# Designing a minibinder against a putative PIN domain protein

The target is a putative PIN domain protein from Terriglobia.

Target sequence: MKLKTERPRYVLDSSAVIALVRREQGWEKVEAALEHSVISAVNLTESMTKLVRQGGEPRLVERLLRDLGLEVIPWDEELAWASRDLCPLAWTNSISFADRACLTLARHLDLAALTADSEWKKPSHGVRVSMFREGRHK

Starting binder sequence: RDRDRDRDRFDDALDRLEERARRFDPDQRRRLLSLFRLLREILRRDRDFDGWPRGLRKLLTAPKNAENMDPREFLSEMRELVAFFMFGDRDRD

A model of the two together, with the target as the first chain:
Amino acid sequence: MKLKTERPRYVLDSSAVIALVRREQGWEKVEAALEHSVISAVNLTESMTKLVRQGGEPRLVERLLRDLGLEVIPWDEELAWASRDLCPLAWTNSISFADRACLTLARHLDLAALTADSEWKKPSHGVRVSMFREGRHK
Amino acid sequence: RDRDRDRDRFDDALDRLEERARRFDPDQRRRLLSLFRLLREILRRDRDFDGWPRGLRKLLTAPKNAENMDPREFLSEMRELVAFFMFGDRDRD
Repeated sequence: MKLKTERPRYVLDSSAVIALVRREQGWEKVEAALEHSVISAVNLTESMTKLVRQGGEPRLVERLLRDLGLEVIPWDEELAWASRDLCPLAWTNSISFADRACLTLARHLDLAALTADSEWKKPSHGVRVSMFREGRHK
Repeated sequence: RDRDRDRDRFDDALDRLEERARRFDPDQRRRLLSLFRLLREILRRDRDFDGWPRGLRKLLTAPKNAENMDPREFLSEMRELVAFFMFGDRDRD
């Protein structure tokens, strides 16, 4: 709560973190946004899991992710209750728990969500969705 | 041996990159040094990296490429270099 004074503008999902680290298409937009971005602890966990699955050694992946300098927002009781309005997305649009954590945090903070997943633009959830790359894939 | 020469060349390149980082502000320098330490750890753990012709070339050219980079670009390039070795791009070739 009291350590970071910088005002964030985006909430990143794991696709944004992966693209930044692996230099996937659109990584430049994520890099430019990085100093104005935060991430849910849920999406940080998902990012670490995916990078380890891709072959990163767990402790070294942790050190790399910490070096990004992203402010990590704990998933607490307040955010758990705030997610109530997004529950239907789980079955209507197959938007995972981790995706809804990102959207919930973005909605809660009144920030845009930064993602590669165009499925997030389809439902009405009250969150501004910014895509860091163009495309039909998720 | 060739492996020992490559390791010395890697260390020399990393030393030059660290030297170039000393011109940046303390926060940027701290982050760069953390990435350099991470890169050294990755390379120390992989004793067979001398079979990475693309990785060797990438590391040997990095000091010259960094000569005129601004701090944000330099940090971004070092992060990419860490990821390149971390995820074993050696299997692509």

All structures and judgements of binding here come from prediction, and none from measurement.

## 1. Positions 38, 72 and 75

The first design changes the binder's L to P at position 38, R to L at position 72 and L to V at position 75, and scores far below the start. It yields no reliable complex. Binder L38 normally rests against target L60, R63 and L64, and proline, lacking a backbone NH, probably disrupts the helix supporting that contact.

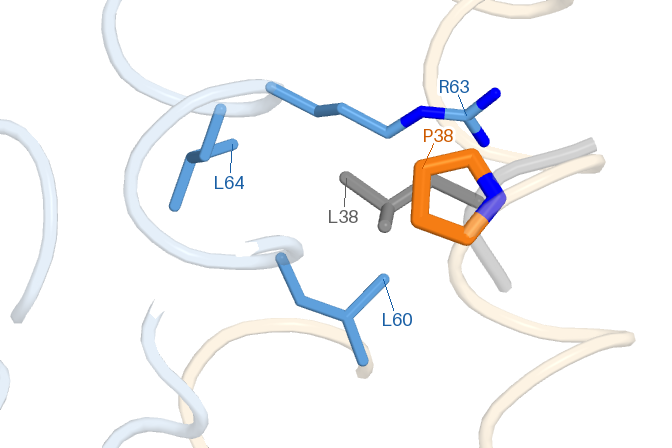
L to P at position 38 beside target L60, R63 and L64, with the old side chain gray, the new orange and target residues blue. In every panel, a dashed line is a polar contact in that particular model; the description keeps to bonds found in a majority of the models.

## 2. Positions 31, 75, 76 and 86

Changing R to D at position 31, L to Q at 75, S to Q at 76 and M to R at 86 is predicted to be very harmful. The binder's placement becomes uncertain. Its M86 nestles among target G56, L60, V61 and L64, where burying a charge is presumably costly; the hydrogen bonds of binder R31 and S76 are also at risk.

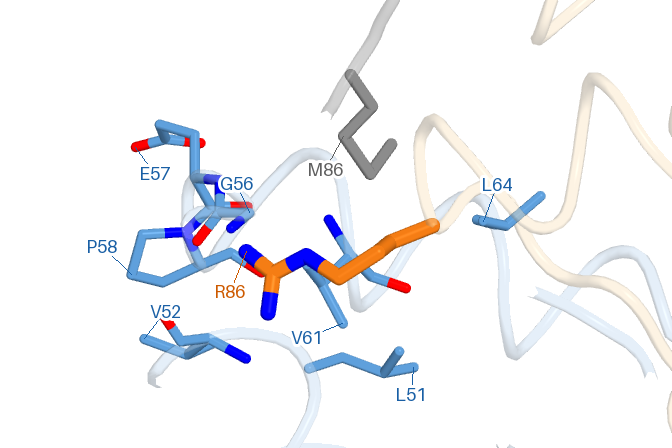
M to R at position 86, overlaid on the earlier pose near target G56, V61 and L64.

## 3. Positions 31, 41, 45 and 77

With R to E at position 31, E to M at 41, R to H at 45 and E to V at 77, the design greatly underperforms the start in silico. No dependable structure emerges. One plausible cause is the removal of two salt bridges, from R45 to target E57 and from E77 to target R23.

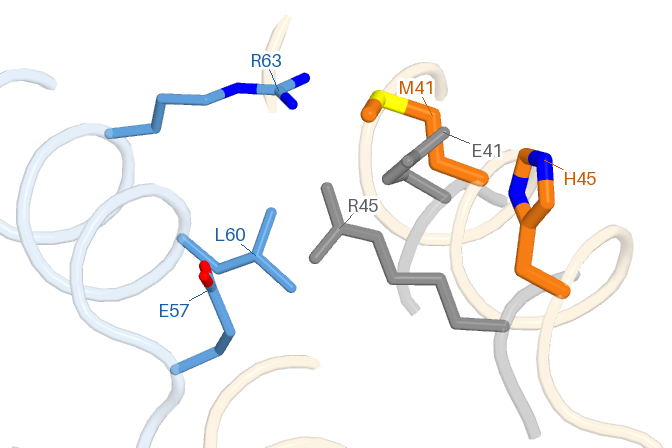
R to H at position 45 and E to M at 41, overlaid on the earlier pose near target E57, L60 and R63.

## 4. Positions 76, 77 and 87

This design changes S to G at position 76, E to M at 77 and F to Y at 87, and scores below the start. Tyrosine retains phenylalanine's packing and adds a hydrogen bond to the backbone of target L51. However, the side-chain bonds from S76 to target R23 and E31 disappear, as does E77's salt bridge, which may outweigh that gain.

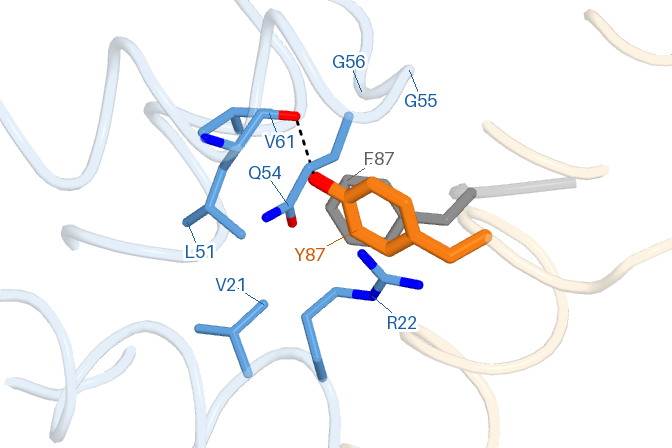
F to Y at position 87 among target R22, L51, Q54, G55 and G56.

## 5. Positions 35, 38, 42 and 87

Changing L to K at position 35, L to D at 38, I to W at 42 and F to Q at 87 makes binding far less likely, by the model. The complex cannot be placed reliably. Three hydrophobic contact residues turn polar, probably undermining the packing of both interface helices.

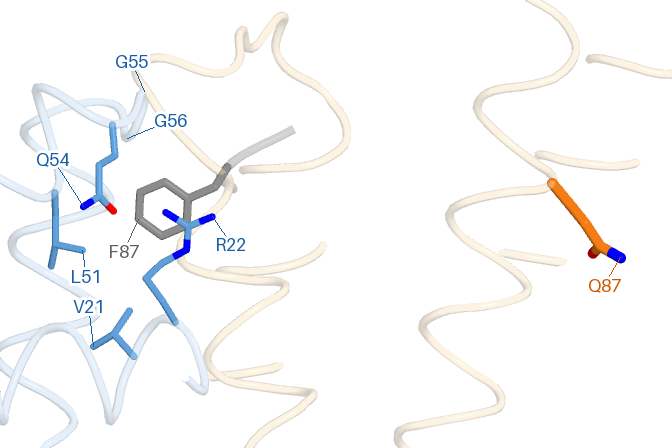
F to Q at position 87 near target R22, L51 and Q54.

## 6. Positions 45, 76 and 87

The combination of R to E at position 45, S to N at 76 and F to Y at 87 scores far below the start. Tyrosine again bonds to the target backbone, but E45 now faces target E57 with a like charge. That repulsion, along with lost salt bridges to target R23 and E31, may explain the drop.

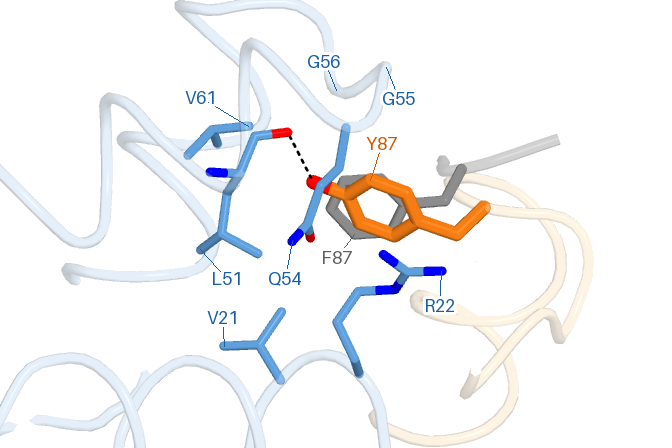
F to Y at position 87 beside target R22, L51 and G56.

## 7. Positions 41, 45, 80 and 87

Replacements of E to D at position 41, R to K at 45, E to L at 80 and F to I at 87 are predicted to be strongly harmful. No trustworthy arrangement results. The first two preserve charge but alter reach, and branched isoleucine may fit poorly where a flat ring lay against target G55 and G56.

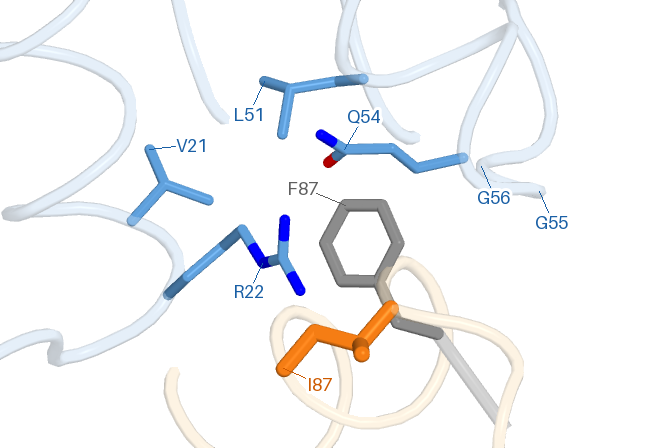
F to I at position 87 near target L51, G55 and G56.

## 8. Positions 41, 77 and 82

With E to Y at position 41, E to D at 77 and V to A at 82, the design underperforms the start in silico. D77 keeps the salt bridge to target R23. Y41 settles against target L60, while R45 loses its hold on target L60 and E57, suggesting that the ring displaces a more useful neighbour.

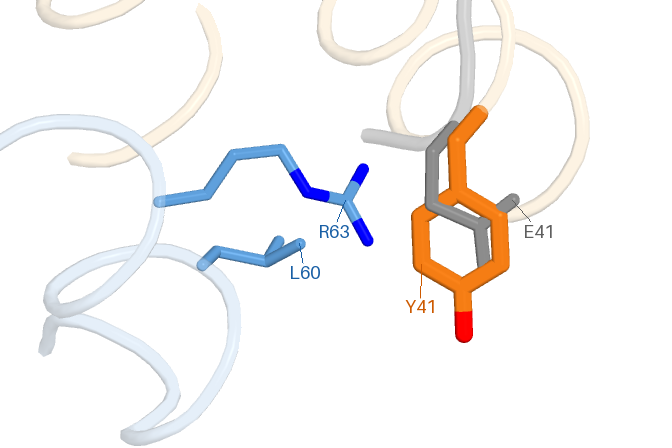
E to Y at position 41 beside target L60 and R63.

## 9. Positions 76, 77 and 79

Changing S to H at position 76, E to A at 77 and R to L at 79 leaves the design much less likely to bind, by the model. Its new contacts are uncertain. All three original side chains bond to target R23 or E31, so this polar network probably suffers.

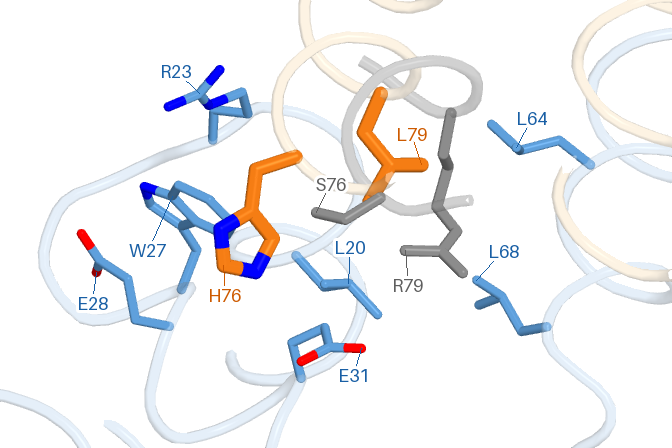
S to H at position 76 and R to L at 79 near target R23, E31 and L68.

## 10. Positions 37, 38, 45 and 76

This design carries R to K at position 37, L to V at 38, R to I at 45 and S to D at 76, and scores far below the start. The smaller V38 no longer reaches target L60 or L64, and I45 cannot form a salt bridge. Like charges probably add to the cost, with K37 near target R63 and D76 near target E31.

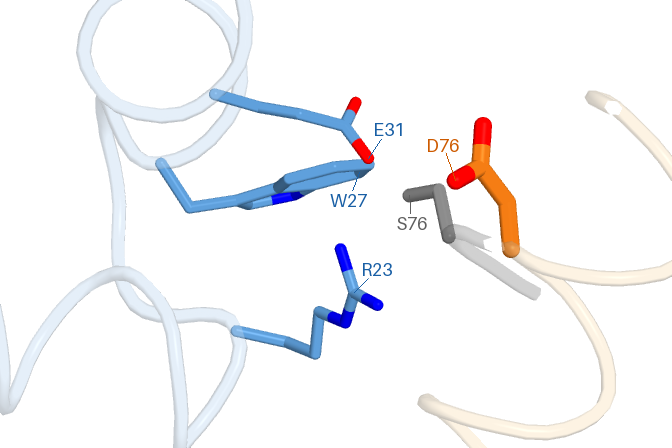
S to D at position 76 beside target R23, W27 and E31.

## 11. Positions 8, 11 and 80

With D to R at position 8, D to Y at 11 and E to S at 80, the design outperforms the start in silico. All three replacements carry forward into the best design so far. Positions 8 and 11 make no lasting target contact, and S80 lies against target R23 much as glutamate did. Binder R79 gains a salt bridge to target D67, but the contacts otherwise explain little.

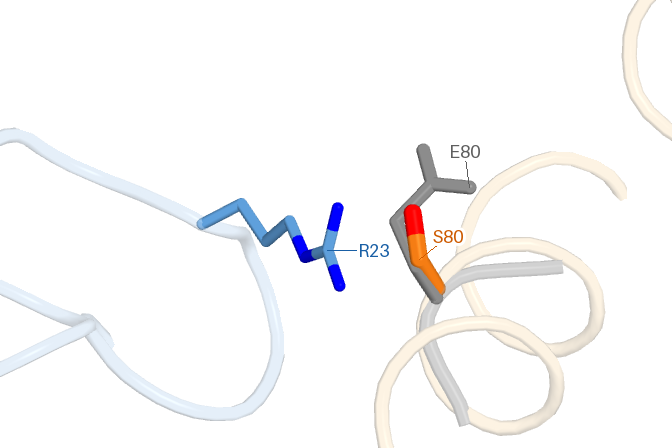
E to S at position 80 beside target R23.

## 12. Positions 79, 85 and 93

Changing R to I at position 79, F to L at 85 and D to Q at 93 scores below the best design so far. I79 trades the salt bridge to target D67 for broader hydrophobic contact with target V21, L64 and L68. The other two positions do not steadily engage the target, and the source of the loss is unclear.

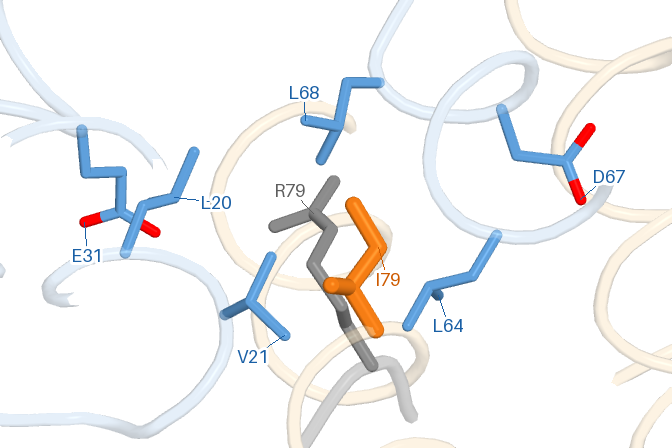
R to I at position 79 among target V21, L64, D67 and L68.

## 13. Positions 31, 34 and 76

Together, R to K at position 31, S to R at 34 and S to R at 76 are predicted to be very harmful. The new arginines form salt bridges with target D67 and E31. Yet K31 loses the bond to target D67's backbone, and positions 76 and 77 lose theirs to target R23. Added charge pairs apparently cannot make up for the original fit.

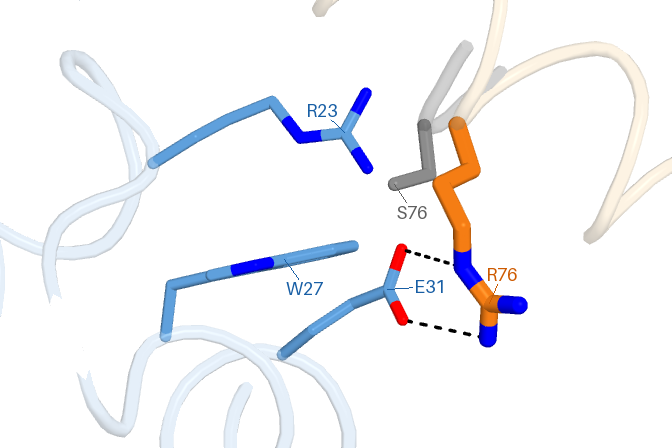
S to R at position 76 near target R23, W27 and E31.

## 14. Positions 42, 87 and 89

With I to Y at position 42, F to D at 87 and D to Y at 89, the design falls far below the best design so far. No convincing complex forms. Aspartate is probably a poor substitute for the ring beside target L51, and Y89 cannot preserve the salt bridge to target R22.

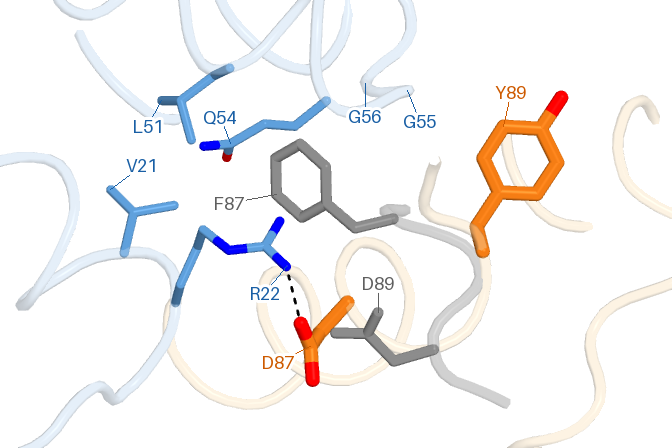
F to D at position 87 and D to Y at 89 near target R22, L51 and Q54.

## 15. Positions 63, 79, 83 and 90

Changing P to L at position 63, R to I at 79, A to S at 83 and R to Y at 90 is predicted to be helpful, and all four replacements are kept. S83 preserves alanine's packing while adding hydrogen bonds to target R22 and the backbone of target V21. I79 again meets target V21, L64 and L68; binder L63 and Y90 make no persistent contact. Since I79 also appears in the unsuccessful design 12, S83 is a plausible contributor, though no design isolates it.

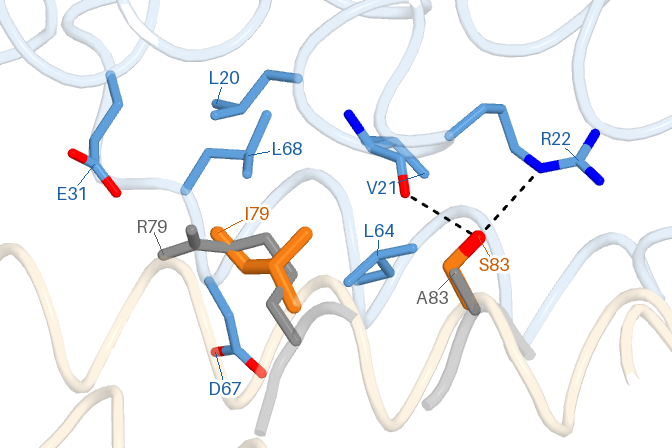
R to I at position 79 and A to S at 83 beside target V21, R22, L64 and L68.

## 16. Positions 38, 45 and 86

A design with L to I at position 38, R to V at 45 and M to L at 86 greatly underperforms the best design so far in silico. I38 keeps leucine's partners, but V45 loses target E57 and L60, and L86 loses target L64. Shorter reach at these two positions is a likely cause.

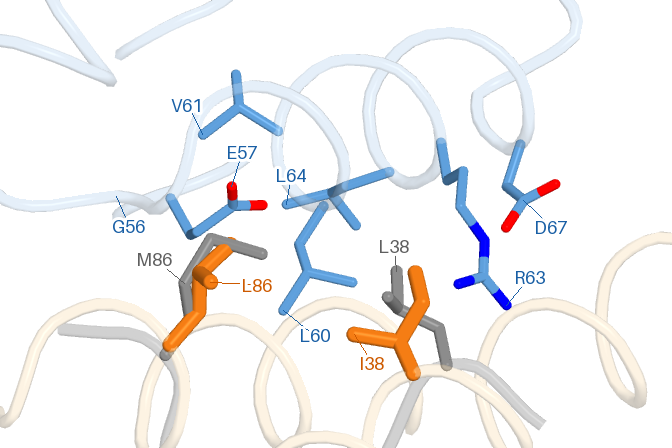
M to L at position 86 and L to I at 38 near target L60, V61 and L64.

## 17. Positions 31, 38, 77 and 80

Changing R to K at position 31, L to I at 38, E to F at 77 and S to N at 80 makes binding far less likely, by the model. I38 retains its contacts, and N80 hydrogen-bonds to target R23. However, F77 forfeits the salt bridge to that arginine and K31 again misses target D67's backbone, losses that probably dominate.

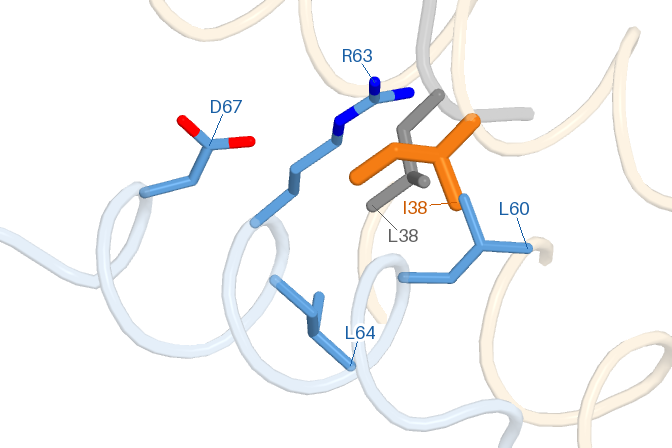
L to I at position 38 beside target L60, R63 and L64.

## What the predictions favor

Design 15, which includes the replacements of design 11, is the best overall. It scores far above the start and has a confidently predicted interface.

Final binder sequence: RDRDRDRRRFYDALDRLEERARRFDPDQRRRLLSLFRLLREILRRDRDFDGWPRGLRKLLTALKNAENMDPREFLSEMISLVSFFMFGDYDRD

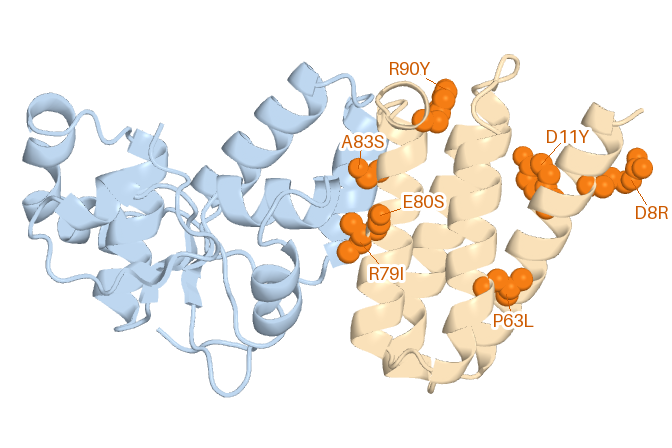
The final complex, with the target pale blue, the binder pale orange and side chains that differ from the start as orange spheres.

Because replacements always come in groups, preferences at single positions are inferences. The predictions favor a hydrophobic centre, with binder L38 and M86 against target L60 and L64, and the ring of F87 beside target L51, G55 and G56. I79 can extend this patch.

Around it, they favor polar side chains of suitable length: arginine at 31 and 45 to reach target D67's backbone and target E57, an acid at 77 for target R23, and small serines at 76, 80 and 83 along target V21 to R23 and E31. They disfavor proline at 38, charged residues at 38, 86 or 87, shorter side chains at 31 and 45, and acids facing target E31 or E57.